The target was the pentacotripeptide-repeat region of a PRORP domain-containing protein from malvids. Repeats of this family are pairs of helices that typically stack into RNA-binding arrays. The binder was an 84-residue minibinder whose three helices lay against the target.

Target sequence: MNVLLQAAPAYSNGVKPDVVTYTILMKALIRVDKFHKVPAVYEEMILSGCTPDRKARAMLRSALRYIKQAVKS

Starting binder sequence: MSEFLRAIDEVLKSKKVEVIKEMLRDHGEAAKRNPAQIAIMRYLLDRAPEVIKTMPPKEAREVMEFYRAVKADFEEAVREALNN

Predicted complex (target, then binder):
């Protein structure tokens, strides 16, 4: 019963992140050392029509710098 | 949408107590300021217990206590919004 009721229709019908909720998520990803996930979330934000704010742009730059440094290691 | 929800799950699965607590608070506050974000907070509230119960007992108790407080505050805020 519960497995079959994933509530996907309710979430998909009502879920529309804005720049605030995307920014919250990117901050959390960085804090859990999931820097490599930040660019994908940022791209989704852009494709959904959201305009990144200054904080979101800074977090993307930070994530990309970290990823670049990790590759050089 | 799928990257957003998957990323929420990734943060939860990290089991980082302070980050999970902050994410619960931040999304709860976002939902109070923009009702369109209520579904996001609901998703987070539905998913968090499944992960919290897999944490070490001490951390699970701490996060679950915080979870209950945030959930109660969110549900009160939603009820007030519906009555206004």
């Amino acid at each position: 019963m519960n497995v079959l009721l994933q509530a996907a229709p309710a979430y998909s019908n009502g879920v529309k992140p804005d720049v605030v909720t995307y920014t919250i998520l990117m901050k959390a990803l960085i804090r859990v050392d999931k820097f490599h996930k930040v660019p994908a979330v940022y791209e989704e934000m852009i494709l959904s029509g959201c305009t990144p704010d200054r904080k979101a742009r800074a977090m993307l730059r930070s994530a990309l710098r970290y990823i670049k440094q990790a590759v050089k290691s | 949408m799928s990257e957003f929800l998957r990323a929420i799950d990734e943060v939860l699965k990290s089991k980082k107590v302070e980050v999970i607590k902050e994410m619960l608070r931040d999304h709860g506050e976002a939902a109070k300021r923009n009702p369109a974000q209520i579904a996001i907070m609901r998703y987070l509230l539905d998913r968090a217990p499944e992960v919290i119960k897999t944490m070490p007992p001490k951390e699970a108790r701490e996060v679950m206590e915080f979870y209950r407080a945030v959930k109660a505050d969110f549900e009160e805020a939603v009820r007030e919004a519906l009555n206004n």

The site was a mostly helical surface with an apolar centre, formed by target residues V15, P17, T21, Y22, L25, A28, L29 and V32. Charge surrounded it: basic K27, R31 and K37, and acidic D18 and E44. In the starting design, helix 1 of the binder placed F4, A7 and V11 along the apolar strip, helix 2 placed V19 against A28 and V32 with E22 and D26 near the basic residues, and helix 3 placed Q37 and I40 near T21.

All structures and outcomes here were computed by a structure prediction model; none has been tested in the laboratory. Each mutant was compared with the parent sequence, meaning the best design up to that point.

## Mutant 1: positions 10 and 16

This mutant carried E to Y at position 10, in helix 1, and K to M at position 16, in the loop after it. A large loss was predicted. In the parent sequence, binder E10 lay against target K37 and binder K16 against target V32. The mutant could not be placed on the target with confidence, so no new contacts could be read. Losing an acid beside a lysine may have contributed, but the two mutations were not separated. The parent sequence stayed unchanged.

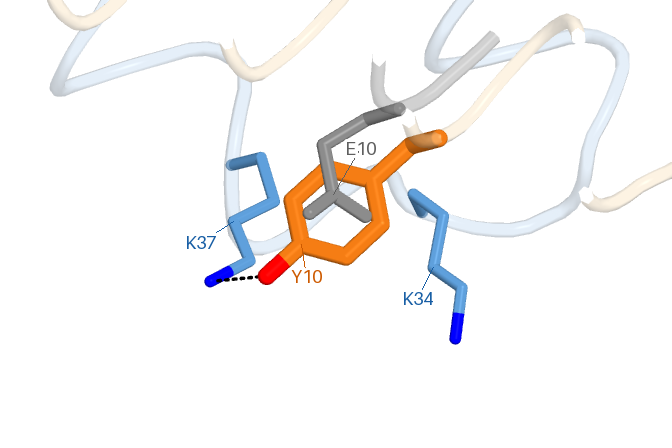
E10Y in the binder, with the old side chain gray, the new one orange and target residues K34 and K37 blue. Throughout, dashed lines are the polar contacts of just the one model drawn; the text follows the consensus of the predictions, so the two can differ.

## Mutant 2: positions 36 and 39

Two helix 3 mutations were combined: A to G at position 36 and A to S at position 39. No real change was predicted. Both alanines had sat at the edge of the interface, A36 near target G14 and A39 near Y11, G14 and V15. G36 lost its slight contact, while S39 kept a light touch on Y11 and V15. Such small contacts probably contributed little to begin with. The parent sequence was kept.

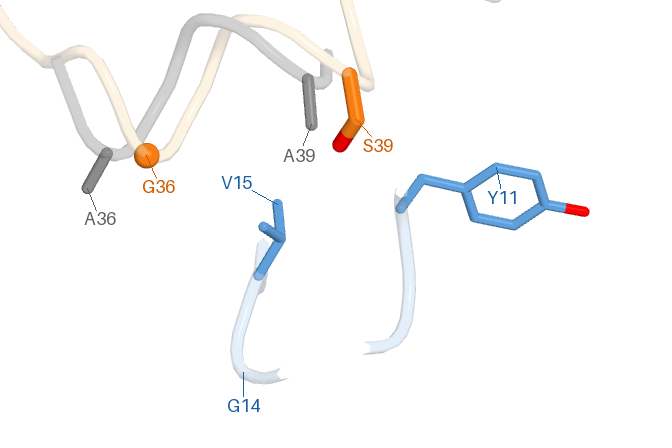
A36G and A39S in the binder, near target residues Y11, G14 and V15.

## Mutant 3: positions 5 and 40

L to W at position 5, in helix 1, was paired with I to K at position 40, in helix 3. The pair was expected to hurt. Binder I40 had packed against target V15, P17 and T21, whereas K40 kept only P17. W5 made no lasting contact, and binder Q37 also lost its packing on T21. A plausible reason is that a charged lysine suited this apolar patch poorly, though W5 could have shared in the loss. The parent sequence remained as it was.

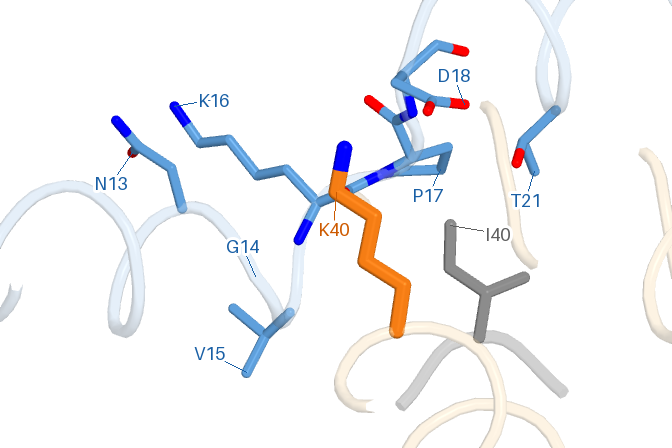
I40K in the binder, with target residues N13 through D18 and T21.

## Mutant 4: positions 3 and 16

Here E to F at position 3, near the start of helix 1, was joined by K to I at position 16, in the loop. The model predicted a large loss. Binder E3 had packed on target A40 and E44, with its backbone hydrogen-bonded to E44, and binder K16 had rested on V32. No reliable placement of the mutant emerged, so the contacts cannot explain the result or show which mutation was responsible. Neither was carried forward.

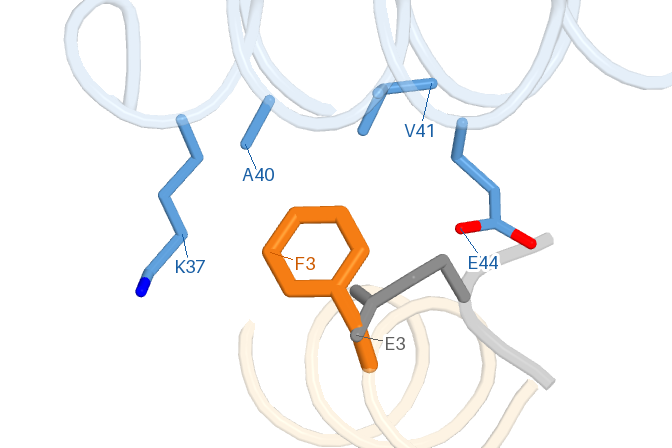
E3F in the binder, near target residues K37, A40, V41 and E44.

## Mutant 5: position 19

The single mutation was V to D at position 19, in helix 2. It was expected to hurt badly. Binder V19 had packed against target A28, R31 and V32, and with D19 the model no longer settled on a trustworthy complex. The likely problem was a charged side chain replacing an apolar one beside A28 and V32; the nearby basic R31 evidently did not compensate. V19 was retained.

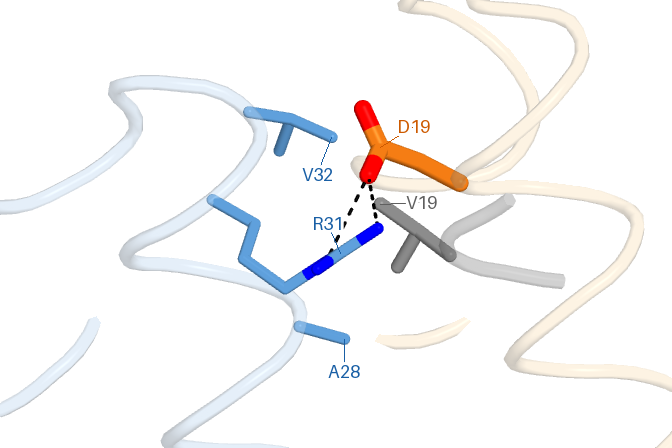
V19D in the binder, near target residues A28, R31 and V32.

## Mutant 6: position 10

E to R at position 10 was tested alone in helix 1. The outcome was predicted to be about level with the parent sequence. R10 packed on target L29 and K37, which brought two positive charges close together. Binder E3 gained contact with V41, while binder F4, H27 and Q37 all lost packing on T21. The added contact with L29 may have offset the unfavorable charge. E10 stayed in the parent sequence.

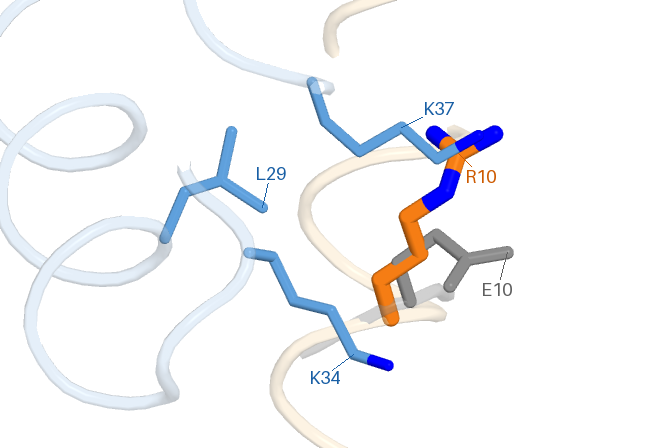
E10R in the binder, near target residues L29, K34 and K37.

## Mutant 7: positions 23 and 37

M to Y at position 23, in helix 2, came together with Q to H at position 37, in helix 3. A large loss was predicted. Y23 replaced a marginal contact with packing on target I24, L25 and A28. H37 gave up the bond from Q37 to the binder's own K16 backbone's target counterpart – more exactly, the hydrogen bond from binder Q37 to the backbone of target K16 – and instead bonded to target D18 and T21 while packing on D18 and V20. Binder K16 also formed a salt bridge with target D33, and binder V11 lost its packing on V32. On paper these contacts look adequate, so they do not explain the size of the loss. The parent sequence did not change.

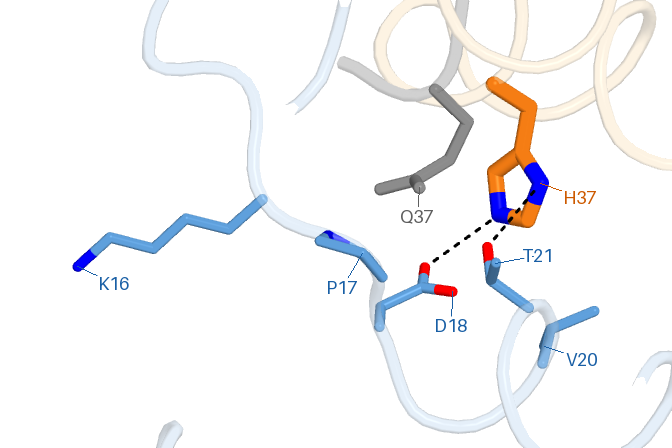
Q37H in the binder, near target residues K16, P17, D18, V20 and T21.

## Mutant 8: position 19

Position 19 in helix 2 was changed again, this time from V to K. Another large loss was predicted. As before, the valine's packing on target A28, R31 and V32 was at stake, and the model gave no dependable position for the mutant. Lysine is charged and would also have faced the like charge of R31, which probably made it a poor substitute for valine. V19 was kept.

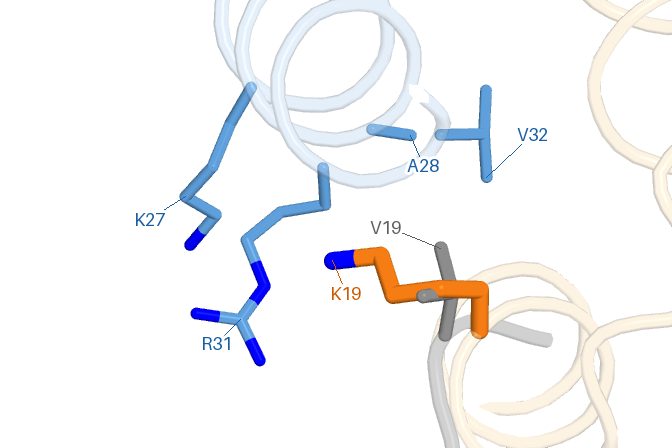
V19K in the binder, near target residues K27, A28, R31 and V32.

## Mutant 9: position 37

Q to K at position 37 was tested alone in helix 3. It was expected to hurt. K37 of the binder formed a salt bridge with target D18 and packed on D18 and T21, but the glutamine's hydrogen bond to the backbone of target K16 disappeared. So did the hydrogen bond from binder N34 to D18. The new charge pair may not have repaid those lost polar contacts. Q37 remained in place.

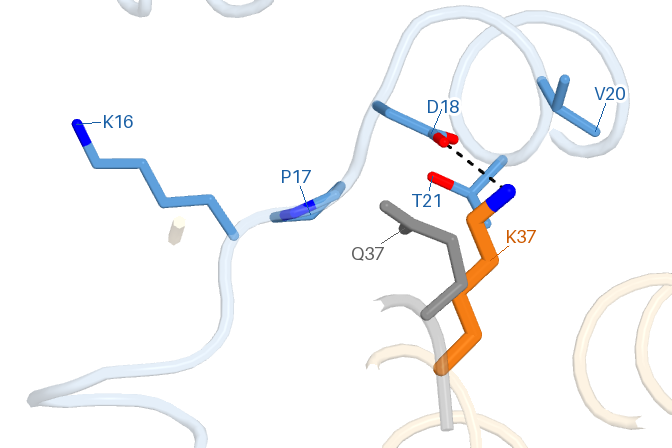
Q37K in the binder, near target residues K16, P17, D18, V20 and T21.

## Mutant 10: position 3

The mutation was E to D at position 3, at the start of helix 1. No meaningful change was predicted. D3 kept the backbone hydrogen bond to target E44 but lost the side-chain packing on A40 and E44. Both the old and the new side chain were acids near the acidic E44, which may be why shortening one cost so little. The parent sequence kept E3.

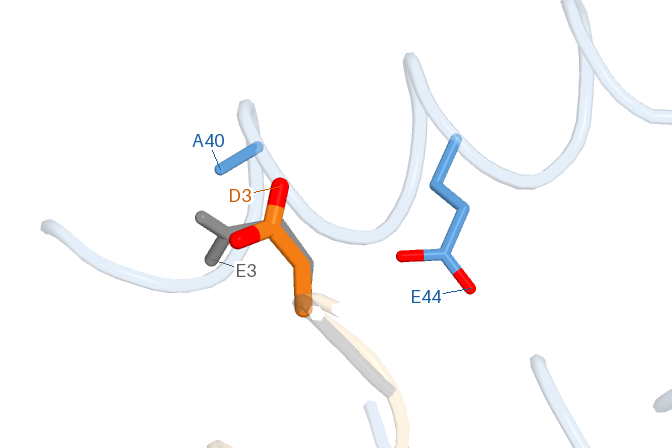
E3D in the binder, near target residues A40 and E44, with the old binder laid onto the new pose.

## Mutant 11: position 37

Position 37 was changed from Q to R. This was a predicted gain. R37 formed a salt bridge with target D18 and packed on V20 and T21. As with lysine, the bonds from Q37 to the K16 backbone and from binder N34 to D18 were lost, while binder S2 gained a backbone hydrogen bond to E44. Arginine's larger side chain may have helped by pairing with D18 while also covering V20. R37 was carried forward into a new parent sequence.

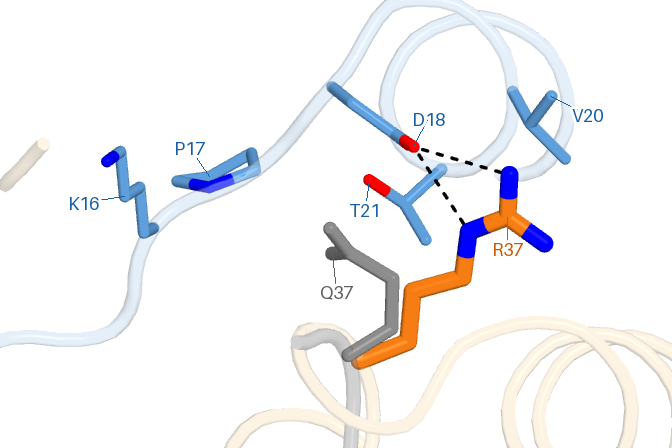
Q37R in the binder, near target residues K16, P17, D18, V20 and T21.

## Mutant 12: position 13

With R37 in place, K to E at position 13 reversed a charge in helix 1. The design was predicted to perform about as before. Neither K13 nor E13 made a steady contact with the target, so a small effect is unsurprising. The parent sequence kept K13.

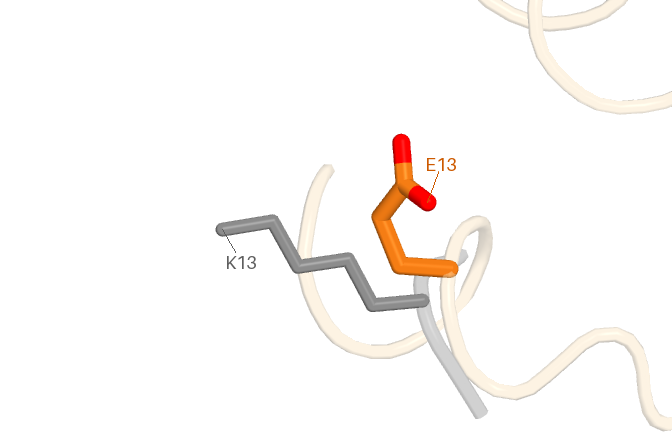
K13E in the binder, where no target residue is close enough to be drawn.

## Mutant 13: positions 7 and 40

A to E at position 7, in helix 1, was combined with I to V at position 40, in helix 3. Together they were expected to make no clear difference. E7 kept the alanine's packing on target L25 and L29, added K37 and V41, and formed a salt bridge with K37. V40 kept T21 but lost V15 and P17, and binder E10 no longer packed on K37. The gain in charge pairing may have been balanced by contacts lost elsewhere. Neither mutation was retained.

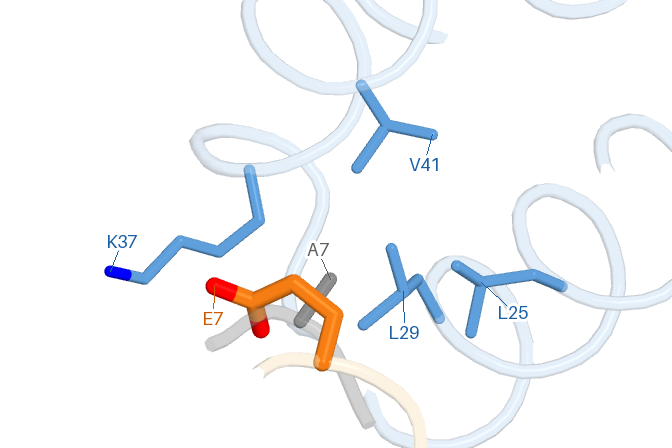
A7E in the binder, near target residues L25, L29, K37 and V41.

## Mutant 14: positions 4 and 22

This mutant combined F to I at position 4, in helix 1, with E to K at position 22, in helix 2. Little change was predicted overall. I4 still packed on target P17, Y22 and L25 but lost T21 and the backbone hydrogen bond to E44. K22 gave up salt bridges with K27 and R31, leaving only a light touch on R31. Small gains, including binder I8 and H27 against L25, may have offset these losses. The parent sequence kept F4 and E22.

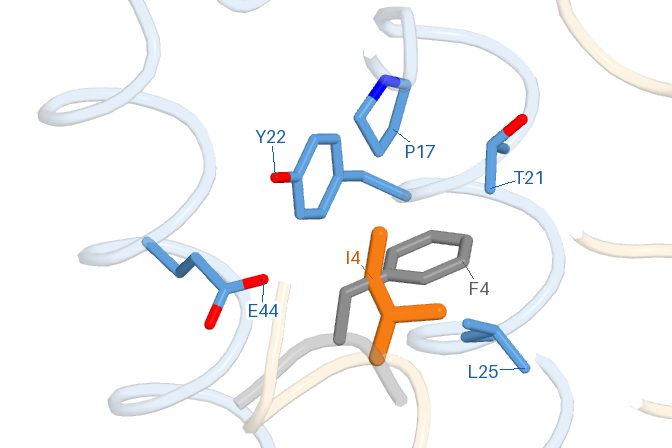
F4I in the binder, near target residues P17, T21, Y22, L25 and E44.

## Mutant 15: positions 4 and 18

F to Y at position 4, in helix 1, was paired with E to Q at position 18, in helix 2. The prediction was again roughly neutral. Y4 kept all of the phenylalanine's packing on target P17, T21, Y22 and L25, and added a hydrogen bond to the backbone of T21. Q18, like E18, only grazed R31. Tyrosine preserved the aromatic ring, which fits the small effect. Both original residues stayed.

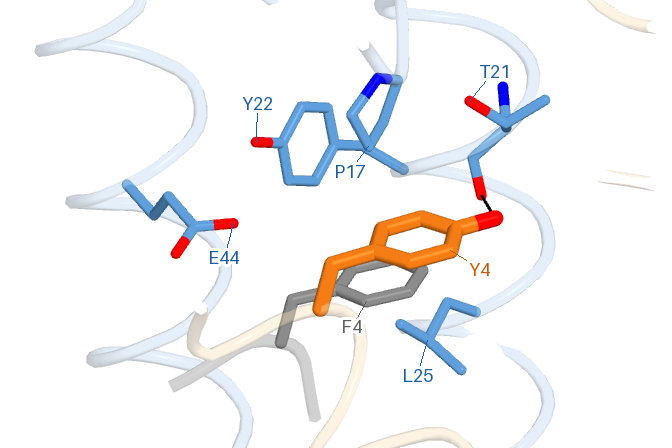
F4Y in the binder, near target residues P17, T21, Y22, L25 and E44.

## Mutant 16: positions 3 and 7

E to L at position 3 and A to E at position 7 were introduced together in helix 1. The pair was expected to help. L3 packed on target A40, V41 and E44, where E3 had packed on E44 alone in this parent sequence. E7 packed on L25, L29, K37 and V41 and formed a salt bridge with K37. Some contacts from binder M1 and S2 to E44 and V15 were lost. An apolar residue facing A40 and V41, plus an acid facing K37, offers a reasonable explanation, but the credit cannot be divided. Both mutations joined R37 in the new parent sequence.

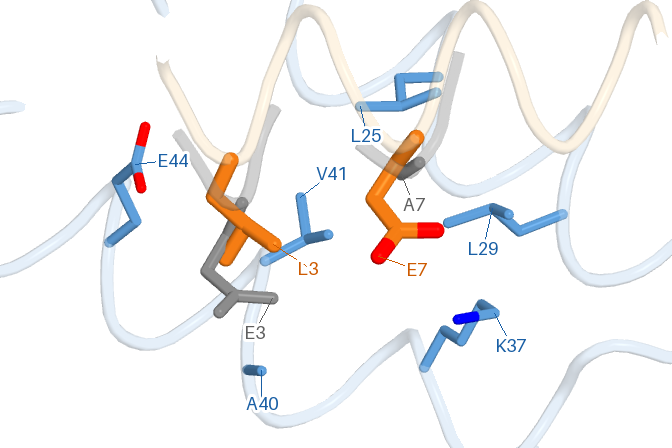
E3L and A7E in the binder, near target residues L25, L29, K37, A40, V41 and E44.

## Mutant 17: position 22

E to D at position 22 shortened an acid in helix 2. No appreciable change was predicted. E22 had formed salt bridges with target K27 and R31; D22 kept the one with R31, and packed on it, but lost K27. Keeping the negative charge beside R31 may have been enough to preserve the result. E22 was retained.

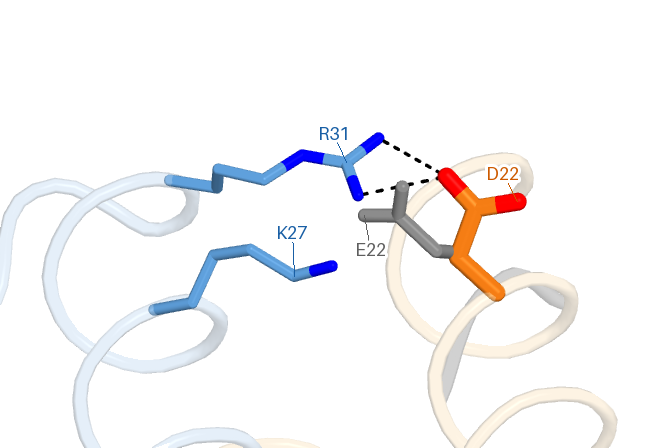
E22D in the binder, near target residues K27 and R31.

## Mutant 18: position 40

I to V at position 40 was tested alone in helix 3. The two versions were predicted to be nearly equal. V40 kept target T21 but lost V15 and P17. Elsewhere, binder L3 and F4 gained backbone hydrogen bonds to E44, and binder R37 packed on D18. Valine is smaller but still apolar, which may account for the tolerance. I40 stayed in the parent sequence.

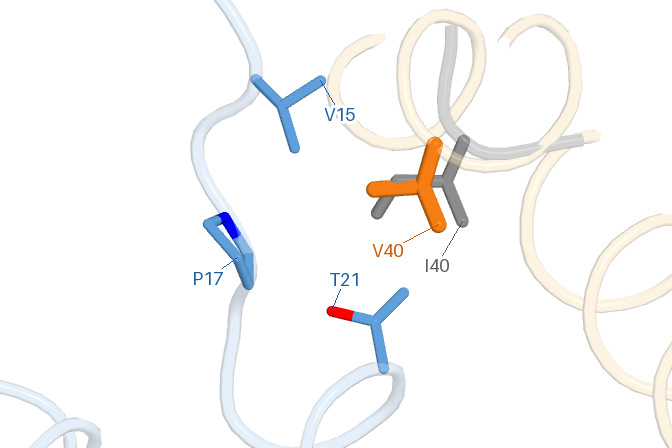
I40V in the binder, near target residues V15, P17 and T21.

## Mutant 19: positions 5 and 16

L to Q at position 5, in helix 1, was joined by K to D at position 16, in the loop. This combination was expected to hurt. L5 had packed on target S12, but Q5 made no steady contact. D16 only grazed V32, where K16 had packed. Binder A39 gained packing on V15, which evidently did not make up the difference. The lost packing may explain the result, though the two mutations were not separated. The parent sequence again remained unchanged.

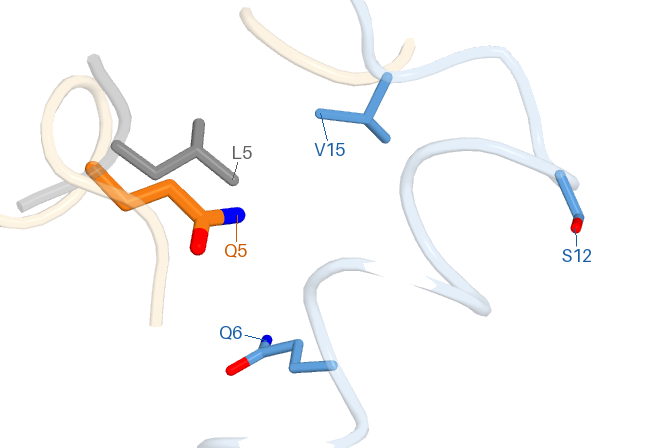
L5Q in the binder, near target residues Q6, S12 and V15.

## Final design

The best design was the parent sequence from mutant 16. It differed from the starting binder by three mutations: E to L at position 3, A to E at position 7 and Q to R at position 37. Overall, a large gain over the start was predicted, with a confidently modelled interface.

Final binder sequence: MSLFLREIDEVLKSKKVEVIKEMLRDHGEAAKRNPARIAIMRYLLDRAPEVIKTMPPKEAREVMEFYRAVKADFEEAVREALNN

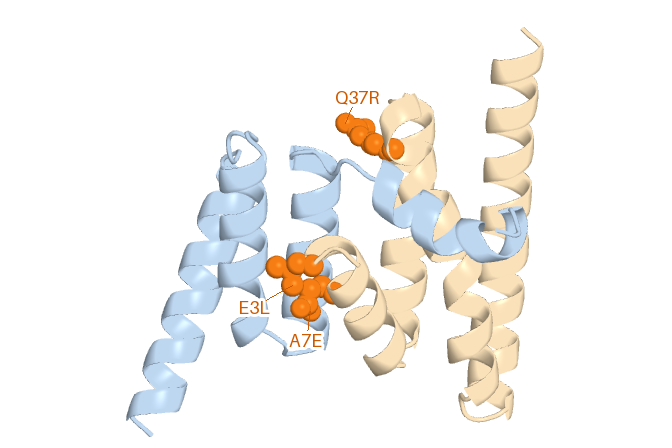
The whole final complex, with the target pale blue, the binder pale orange and the side chains that differ from the start shown as orange spheres.

## What this target wants from a binder

The predictions favor an apolar core with charges matched around its edge. Position 19 gave the clearest signal: valine packed against target A28, R31 and V32, and both an acid and a base there were predicted to be very damaging. At position 40, facing V15, P17 and T21, isoleucine and valine looked interchangeable, while lysine appeared in a losing pair. Position 4 favors a sizeable apolar or aromatic side chain against P17, Y22 and L25; isoleucine and tyrosine were both tolerated, although each was tested with a second mutation.

At position 37, the predictions favor arginine, which paired with D18 and covered V20 and T21. Lysine also paired with D18 yet was expected to hurt, so a matching charge alone was not sufficient. Histidine fared badly, but only alongside a change at position 23.

At the end of the site near K37, A40, V41 and E44, leucine at position 3 and glutamate at position 7 formed a favored pair. Their separate contributions remain unknown, and phenylalanine at position 3 was tested only in a losing pair. At position 22, an acid beside K27 and R31 makes chemical sense, but the predictions did not show it to be essential.

The main things to avoid are charges in the apolar centre, above all at position 19. Changes at positions 5 and 16 also call for caution, since every mutant containing one was predicted to lose, though none tested either position alone. Positions with little or no target contact, such as 13, 36 and 39, offered little leverage.